# Side-chain replacements in an antibody Fv modelled against 6-carboxytetrahydropterin synthase

The target was a bacterial 6-carboxytetrahydropterin synthase.

Target sequence: MVFKVYIRFVVGSDGQSPREMHGPFTEVEYLREQGLLAPYEEDIVSDIFAKFNQELPCPPWSSSHWPDDAISWFKVTAQYFVSEMYNLVALLNEHGIQVRVLKCDKLFKIFYEDEFQVVALDKRF

Starting Fv, numbered sequentially along each chain: VH: QVQLVQSGAEVKKPGSSVKVSCKASGGTSNDYLLSWVRQAPGQGLEWMGGIDFEDGKTNYAQKFQGRVTITADESTSTAYMELSSLRSEDTAVYYCARDSDDNPDDDQLAIWGQGTMVTVSS VL: DIQMTQSPSTLSASVGDRVTITCRASQSIYLFLAWYQQKPGKAPKLLIYKASTLESGVPSRFSGSGSGTEFTLTISSLQPDDFATYYCQQDFDYPETFGGGTKVEIK

Co-folded model of the target and the binder:
Amino acid sequence: MVFKVYIRFVVGSDGQSPREMHGPFTEVEYLREQGLLAPYEEDIVSDIFAKFNQELPCPPWSSSHWPDDAISWFKVTAQYFVSEMYNLVALLNEHGIQVRVLKCDKLFKIFYEDEFQVVALDKRF
Amino acid sequence: QVQLVQSGAEVKKPGSSVKVSCKASGGTSNDYLLSWVRQAPGQGLEWMGGIDFEDGKTNYAQKFQGRVTITADESTSTAYMELSSLRSEDTAVYYCARDSDDNPDDDQLAIWGQGTMVTVSS
Amino acid sequence: DIQMTQSPSTLSASVGDRVTITCRASQSIYLFLAWYQQKPGKAPKLLIYKASTLESGVPSRFSGSGSGTEFTLTISSLQPDDFATYYCQQDFDYPETFGGGTKVEIK
């Protein structure tokens, strides 16, 4: 029996909807736009973003019209991408930005799945 | 490889109850949803209700609420459907069906039992 | 409850014909639509799930399309084994309702 574990990285307040809670990418992009990244941090971010842009499939969000509470999760077995997400977390922590790591072993209604990720409901409400 | 084997045909009088069993074989895990679907002679398929085999949570179609009880015995890998206050309109083939291990987060009915004919006549 | 309306209820066709069956949901079920084939005296057989994904072992002449409220099952070239009754089912929300069925008969 193989245990399925899903992991998600979130930045944001408790009162935000699932889609209003955003990931490390959005927060790092904000720091970059405000000129707050040191030169060595820019190099790290650029390298990580390039890896994700080239190697992670993009779910068809715009054409699928999924409900607002459909959200993406990494499969914990996607070690390459999960490792890079932790690198972004470390960078954000150096800027005083806390990232919450959410895990679950069961999702409700999977709208999209590939080797690395799923888009699904995480509860039945 | 998973097989669902149902109990045999039943003949019942109006007002009585029937309990149909559905046994899973083939070494399945208990982490699946199992549904009961009936089909009256010459009619279409009708979803009656289902059970999460692991935690025992049930959902019933409103039409059967109060008359149907679905249970599971995890230790024997057997589900049961009991329908009470039988009427002649309840004459049907009753199927159990479950999702596939390949898609554990979906409810599509990939595996079906052979069906159990229940005849309600006076 | 989500109502599933299937059309036509009966369809006459010849071997080699392209057959199209439609299914409409009373509200959006996104992609959570399955198609089943049933022959007399037999349990239904899953053909397609999530609107367009072919179940293992199902011939490639079967295809499904649609999302939201409108869905189709297509048999590109009807074979003798395909004369049967076909059902759609939504599995987005409880109760997981079926369409009324489409009987495909020899013309």

All structures and binding outcomes here were computed, and none comes from an assay.

## Contacts with target K106 and K109–F111

Heavy D31M+D106P with light F32I+F92I produced weaker predicted binding than the starting design. Heavy D31 had formed a salt bridge with target K106, and light F32 had lain against target K109, I110 and F111, while the other two positions made only marginal contact. The mutant had no reliable pose. Losing the broad F32 ring was a plausible cause, but it was not tested alone.

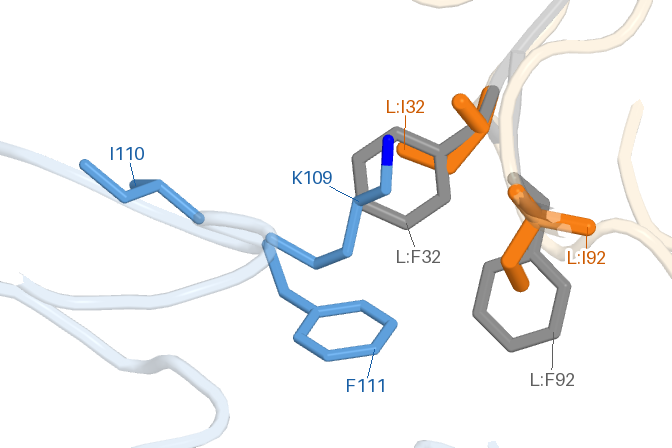
Light F32I+F92I overlaid on the earlier pose near target K109, I110 and F111, with old side chains gray, new ones orange and target residues blue. Here and below, any dashes link polar atoms that lie close in one sampled model; only those that persist from model to model count as bonds in the text.

With heavy D105T in place, the binder appeared in the model to match the working design, still the starting Fv. In CDR-H3, the aspartate had rested on target I110, and the threonine reached both L107 and I110, hydrophobic residues suited to its methyl group. The salt bridge from heavy D52 to target K106 disappeared, perhaps offsetting that gain. The replacement was not kept.

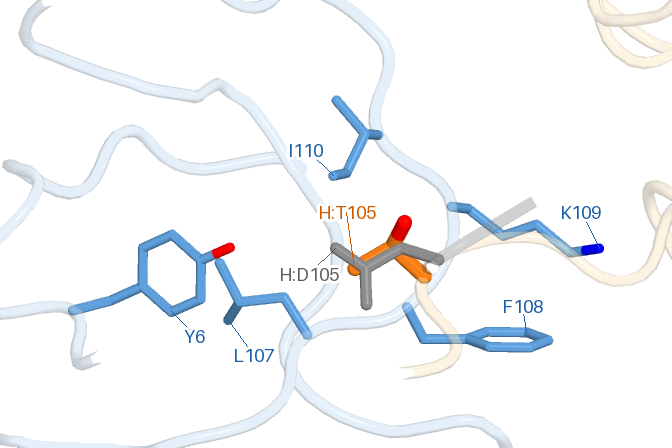
Heavy D105T beside target L107, F108, K109 and I110.

The predicted effect of heavy D105E+D106M with light Y30W+F32W was also about neutral, so the working design stood. Light W32 kept the phenylalanine's three partners, and W30 held target W66 and F111 but not P67. Heavy E105 only grazed the target, and M106 made no lasting contact. The pose shifted, bringing heavy L33 and K57 onto target F125 and heavy D52 onto R124. It gave up the D52 salt bridge, the light L31 contact with target F111 and the light K50 hydrogen bond to the target I110 backbone.

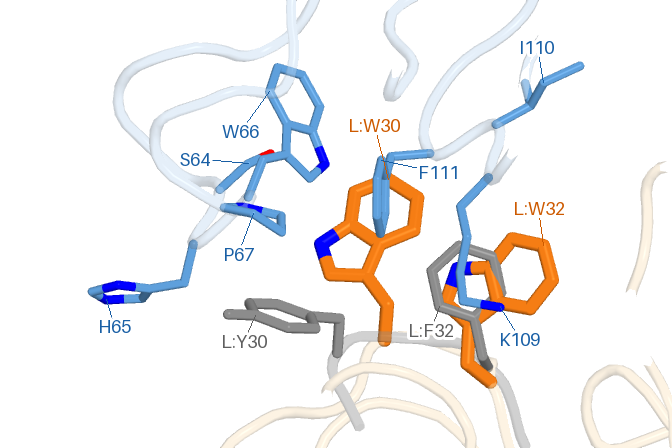
Light Y30W+F32W among target W66, P67, K109, I110 and F111.

## Heavy CDR-H2 and light CDR-L2

Computationally, the binder carrying heavy S29N+D52K+D107H with light F92M bound less well than the working design, and its placement was uncertain. Heavy S29 and light F92 had contributed little contact, but heavy D52 and D107 had paired with target K106 and K109. Removing both acids and putting a lysine opposite a lysine may have spoiled the charge match.

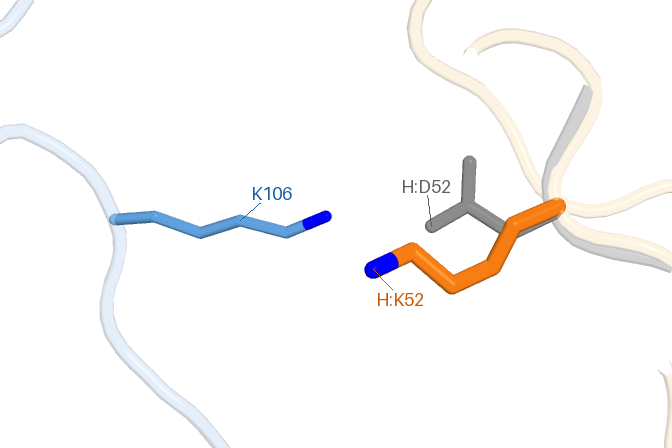
Heavy D52K overlaid on the earlier pose beside target K106.

Heavy D105F with light K50I was expected to bind less tightly than the working design, and no dependable pose emerged. Both original residues had engaged target I110, heavy D105 by packing and light K50 by a hydrogen bond to its backbone. An isoleucine side chain cannot donate that bond, and phenylalanine may have been too bulky, but the two effects could not be separated.

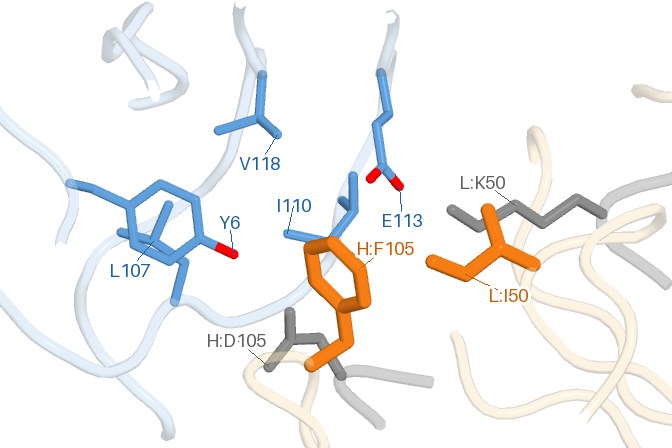
Heavy D105F and light K50I near target Y6, L107, I110, E113 and V118.

Heavy D52N with light F92T weakened predicted binding and left the pose unresolved. Asparagine kept the shape of the acid that had paired with target K106 but lacked its charge, while threonine replaced a ring that had brushed target F108 and K109. Earlier mutants had lost the same salt bridge without a net penalty, so its loss was at best a partial explanation.

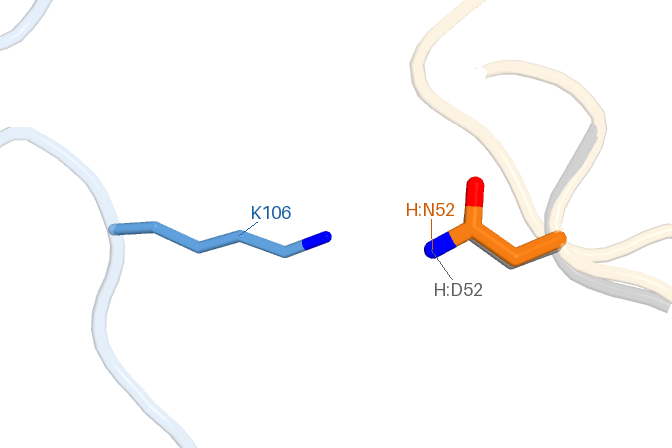
Heavy D52N overlaid on the earlier pose beside target K106.

With heavy D52M and light K50M in place, the modelled binder underperformed the working design and had no well-defined position. Methionine could reproduce neither the salt bridge to target K106 nor the hydrogen bond to the I110 backbone. The result suggested a need for polar groups at one or both sites.

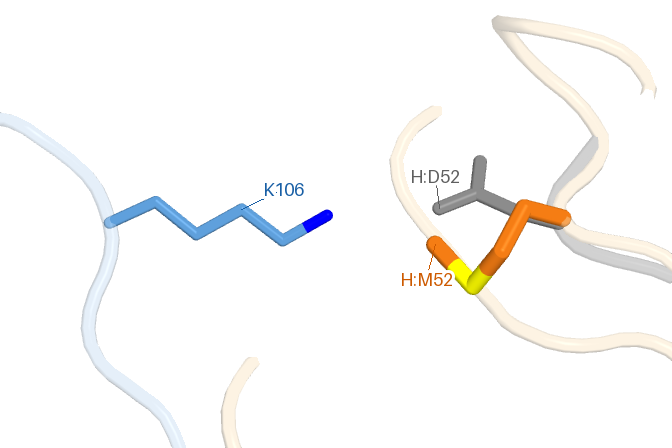
Heavy D52M overlaid on the earlier pose beside target K106.

## Heavy CDR-H3 and CDR-H1

Heavy D105K alone reduced predicted engagement relative to the working design. The aspartate had sat against target I110, whereas the lysine mutant could not be placed with confidence. Since neutral threonine had been tolerated, the likely problem was a long, positive side chain near target K106 and K109, rather than loss of the acid.

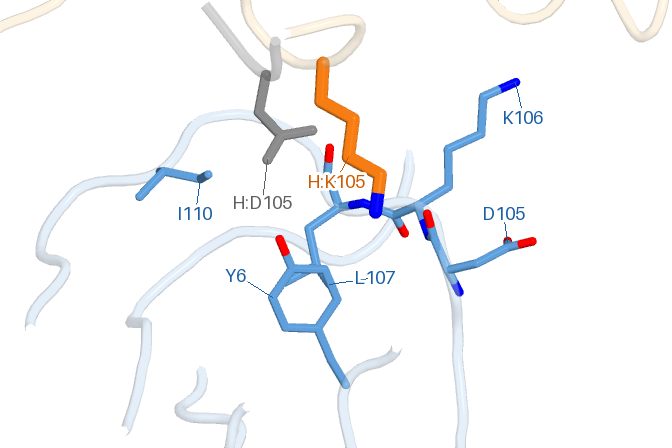
Heavy D105K near target D105, K106, L107 and I110.

Computationally, heavy D31R compared favorably with the working design, and it was carried forward. This CDR-H1 position gave up its salt bridge with target K106 and instead packed against target D105 and hydrogen-bonded to its backbone. Arginine's reach and hydrogen-bond donors probably suited that acidic neighbor. The original salt bridge had evidently been replaceable.

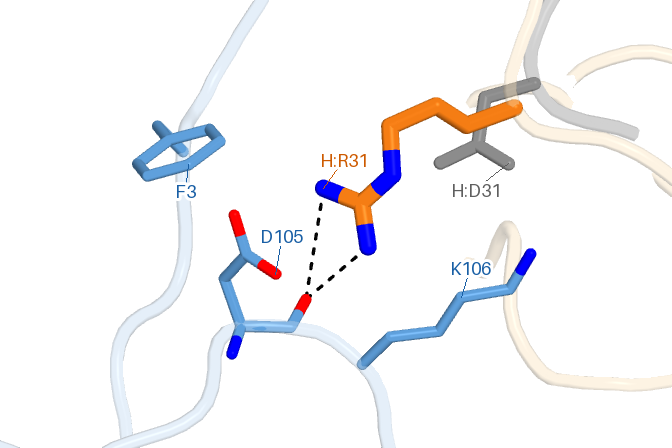
Heavy D31R beside target F3, D105 and K106.

## Light CDR-L1 and CDR-L3 with the heavy loops

The light F32S+F92G mutant was expected to bind less avidly than the working design. Serine traded packing across target K109, I110 and F111 for a hydrogen bond to the I110 backbone, and position 92 remained marginal. As the pose moved, light Y30 left target P67, light L31 left F111 and light K50 lost its hydrogen bond. New contacts from heavy L33 to target R124 and F125, and from heavy D52 to R124, apparently did not make up for the missing rings.

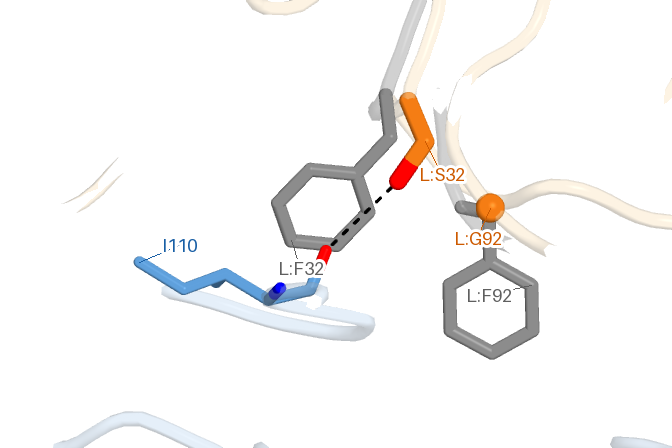
Light F32S+F92G near target I110, with the old binder overlaid on the new pose.

Heavy D105T with light L31E+D93S+E96D produced tighter predicted binding, and all four replacements entered the working design. Heavy position 105 moved from packing on target L107 to packing on I110, with a backbone-to-backbone hydrogen bond to K109. None of the new light residues held a steady contact, although L31 had lain on target F111 and E96 had grazed K109. Heavy L33 gained target R124 and F125, and heavy D52 gained R124, while heavy D107 lost its salt bridge to K109. Because D105T alone had been neutral in the starting Fv, the gain could not be assigned to it.

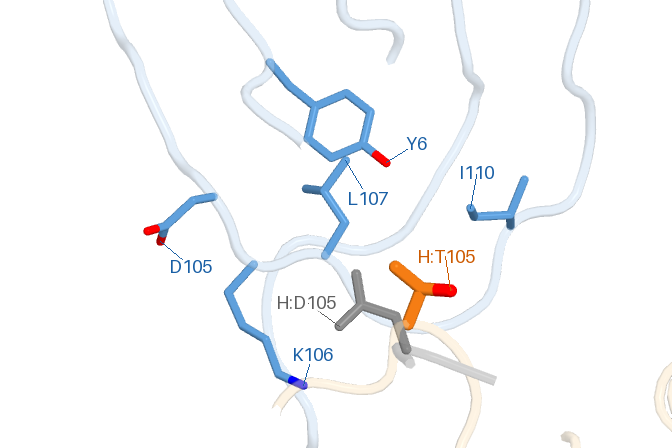
Heavy D105T beside target D105, K106, L107 and I110.

With light Y94W in place, the binder was predicted to fall far below the working design. The CDR-L3 tyrosine had packed against target R124 and F125, but tryptophan retained only R124. Heavy L33 also lost target F125, heavy D52 lost R124, and heavy N103 lost its hydrogen bond to the target D105 backbone. Heavy R31 gained packing on target D105 and heavy D107 regained K109, but the larger ring seemed to have disrupted a closely fitted site.

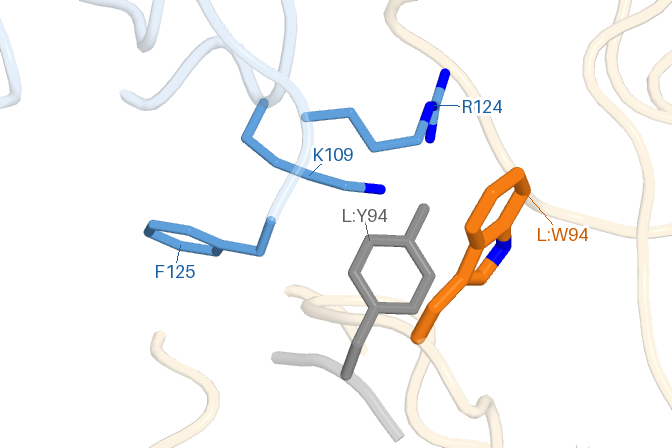
Light Y94W near target K109, R124 and F125.

Heavy T58S+P104A with light K50F+Y94V greatly reduced predicted engagement, and no credible pose remained. Heavy T58 had only skimmed target F125, but heavy P104 had made a backbone hydrogen bond to K106, light K50 had bonded to I110, and light Y94 had covered R124 and F125. A more flexible CDR-H3, the lost lysine donor or the missing ring could each have contributed.

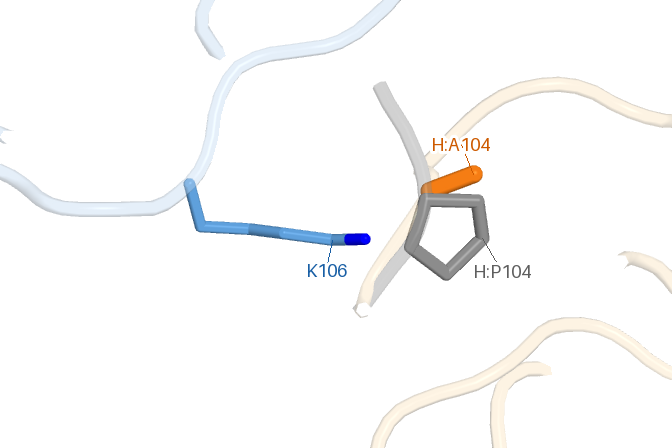
Heavy P104A overlaid on the earlier pose beside target K106.

## Light-chain contacts with target H65–P67 and K109

Computationally, heavy Y32L with light Y30R bound far less well than the working design and could not be reliably positioned. Heavy Y32 had made only a glancing contact with target R124. Light Y30 had packed against target W66, P67 and F111 and hydrogen-bonded to the H65 backbone. Its replacement was the likelier cause, as a flexible, charged side chain would fit this ring-rich patch poorly.

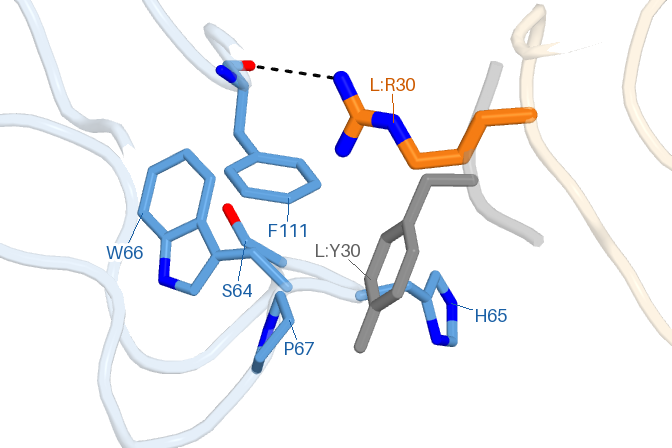
Light Y30R near target H65, W66, P67 and F111.

The light I29V+D91L mutant was expected to bind more tightly, and it became the working design. Position 29 had no steady target contact before or after, and position 91 kept its backbone hydrogen bond to target K109, which does not require an acidic side chain. Light Y30 gained packing on target H65. The loops may have settled more favorably, but the contacts explained little of the gain.

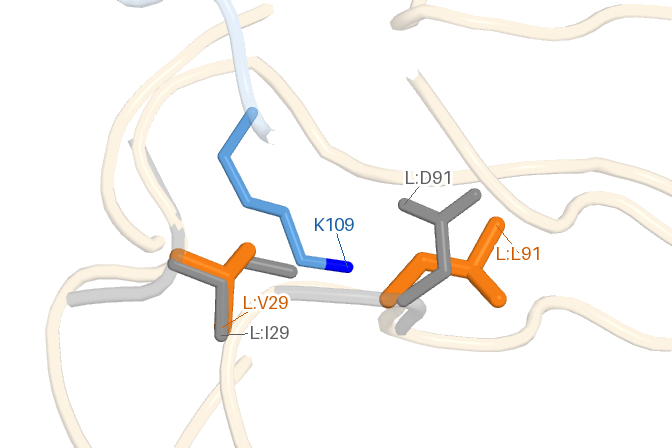
Light I29V+D91L with target K109.

Heavy Y32H with light Y30N gave weaker predicted binding and was not kept. Heavy H32 grazed target R124 as the tyrosine had. Light N30 lost the hydrogen bond to target H65 and the contact with P67, and merely brushed H65, W66 and F111. Light F32 also came off target I110. Asparagine was probably too small to cover the patch.

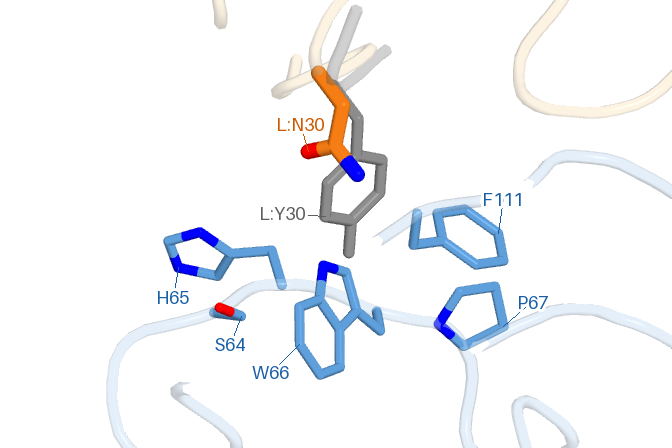
Heavy-chain partner Y32H aside, light Y30N is shown near target H65, W66, P67 and F111.

## The resulting interface

The best design carried heavy D31R+D105T and light I29V+L31E+D91L+D93S+E96D. Its predicted binding was far better than that of the starting Fv, and its interface was modelled with confidence.

Best design: VH: QVQLVQSGAEVKKPGSSVKVSCKASGGTSNRYLLSWVRQAPGQGLEWMGGIDFEDGKTNYAQKFQGRVTITADESTSTAYMELSSLRSEDTAVYYCARDSDDNPTDDQLAIWGQGTMVTVSS VL: DIQMTQSPSTLSASVGDRVTITCRASQSVYEFLAWYQQKPGKAPKLLIYKASTLESGVPSRFSGSGSGTEFTLTISSLQPDDFATYYCQQLFSYPDTFGGGTKVEIK

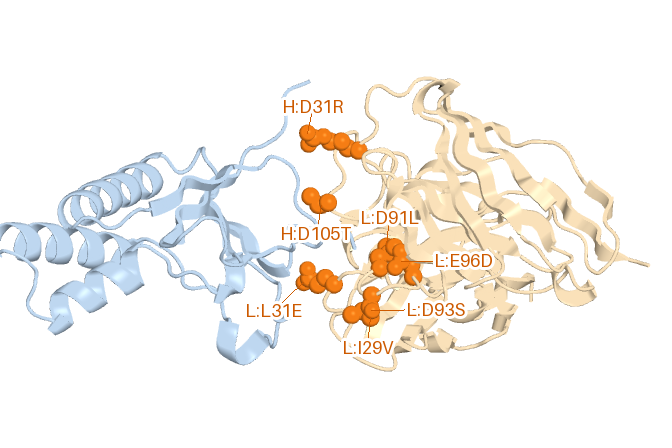
The whole complex, with the target pale blue, the binder pale orange and side chains that differ from the start as orange spheres.

The predictions favored aromatic side chains at light 30, over target H65–P67 and F111, and at light 32, over K109–F111. Tryptophans there were tolerated in one combined mutant. Light F92 added packing on target P67 and F111. At target R124 and F125, tyrosine was clearly preferred to tryptophan at light 94, with heavy L33, K57 and N59 completing the packing.

On the polar side, arginine was favored over aspartate at heavy 31, where it ultimately formed a salt bridge with target D105 and joined heavy N103 against F3. Acids faced the basic residues: heavy D52 and E54 paired with target K106, and heavy D52 and D107 with R124. Light K50, light L91 and the small, neutral heavy T105 supplied hydrogen bonds to target K109 and I110.

The predictions argued most directly against lysine at heavy 105 and tryptophan at light 94. They also disfavored removing the rings at light 30, 32 or 92, the acid at heavy 52 or the lysine at light 50, although that evidence came only from mutants with several replacements.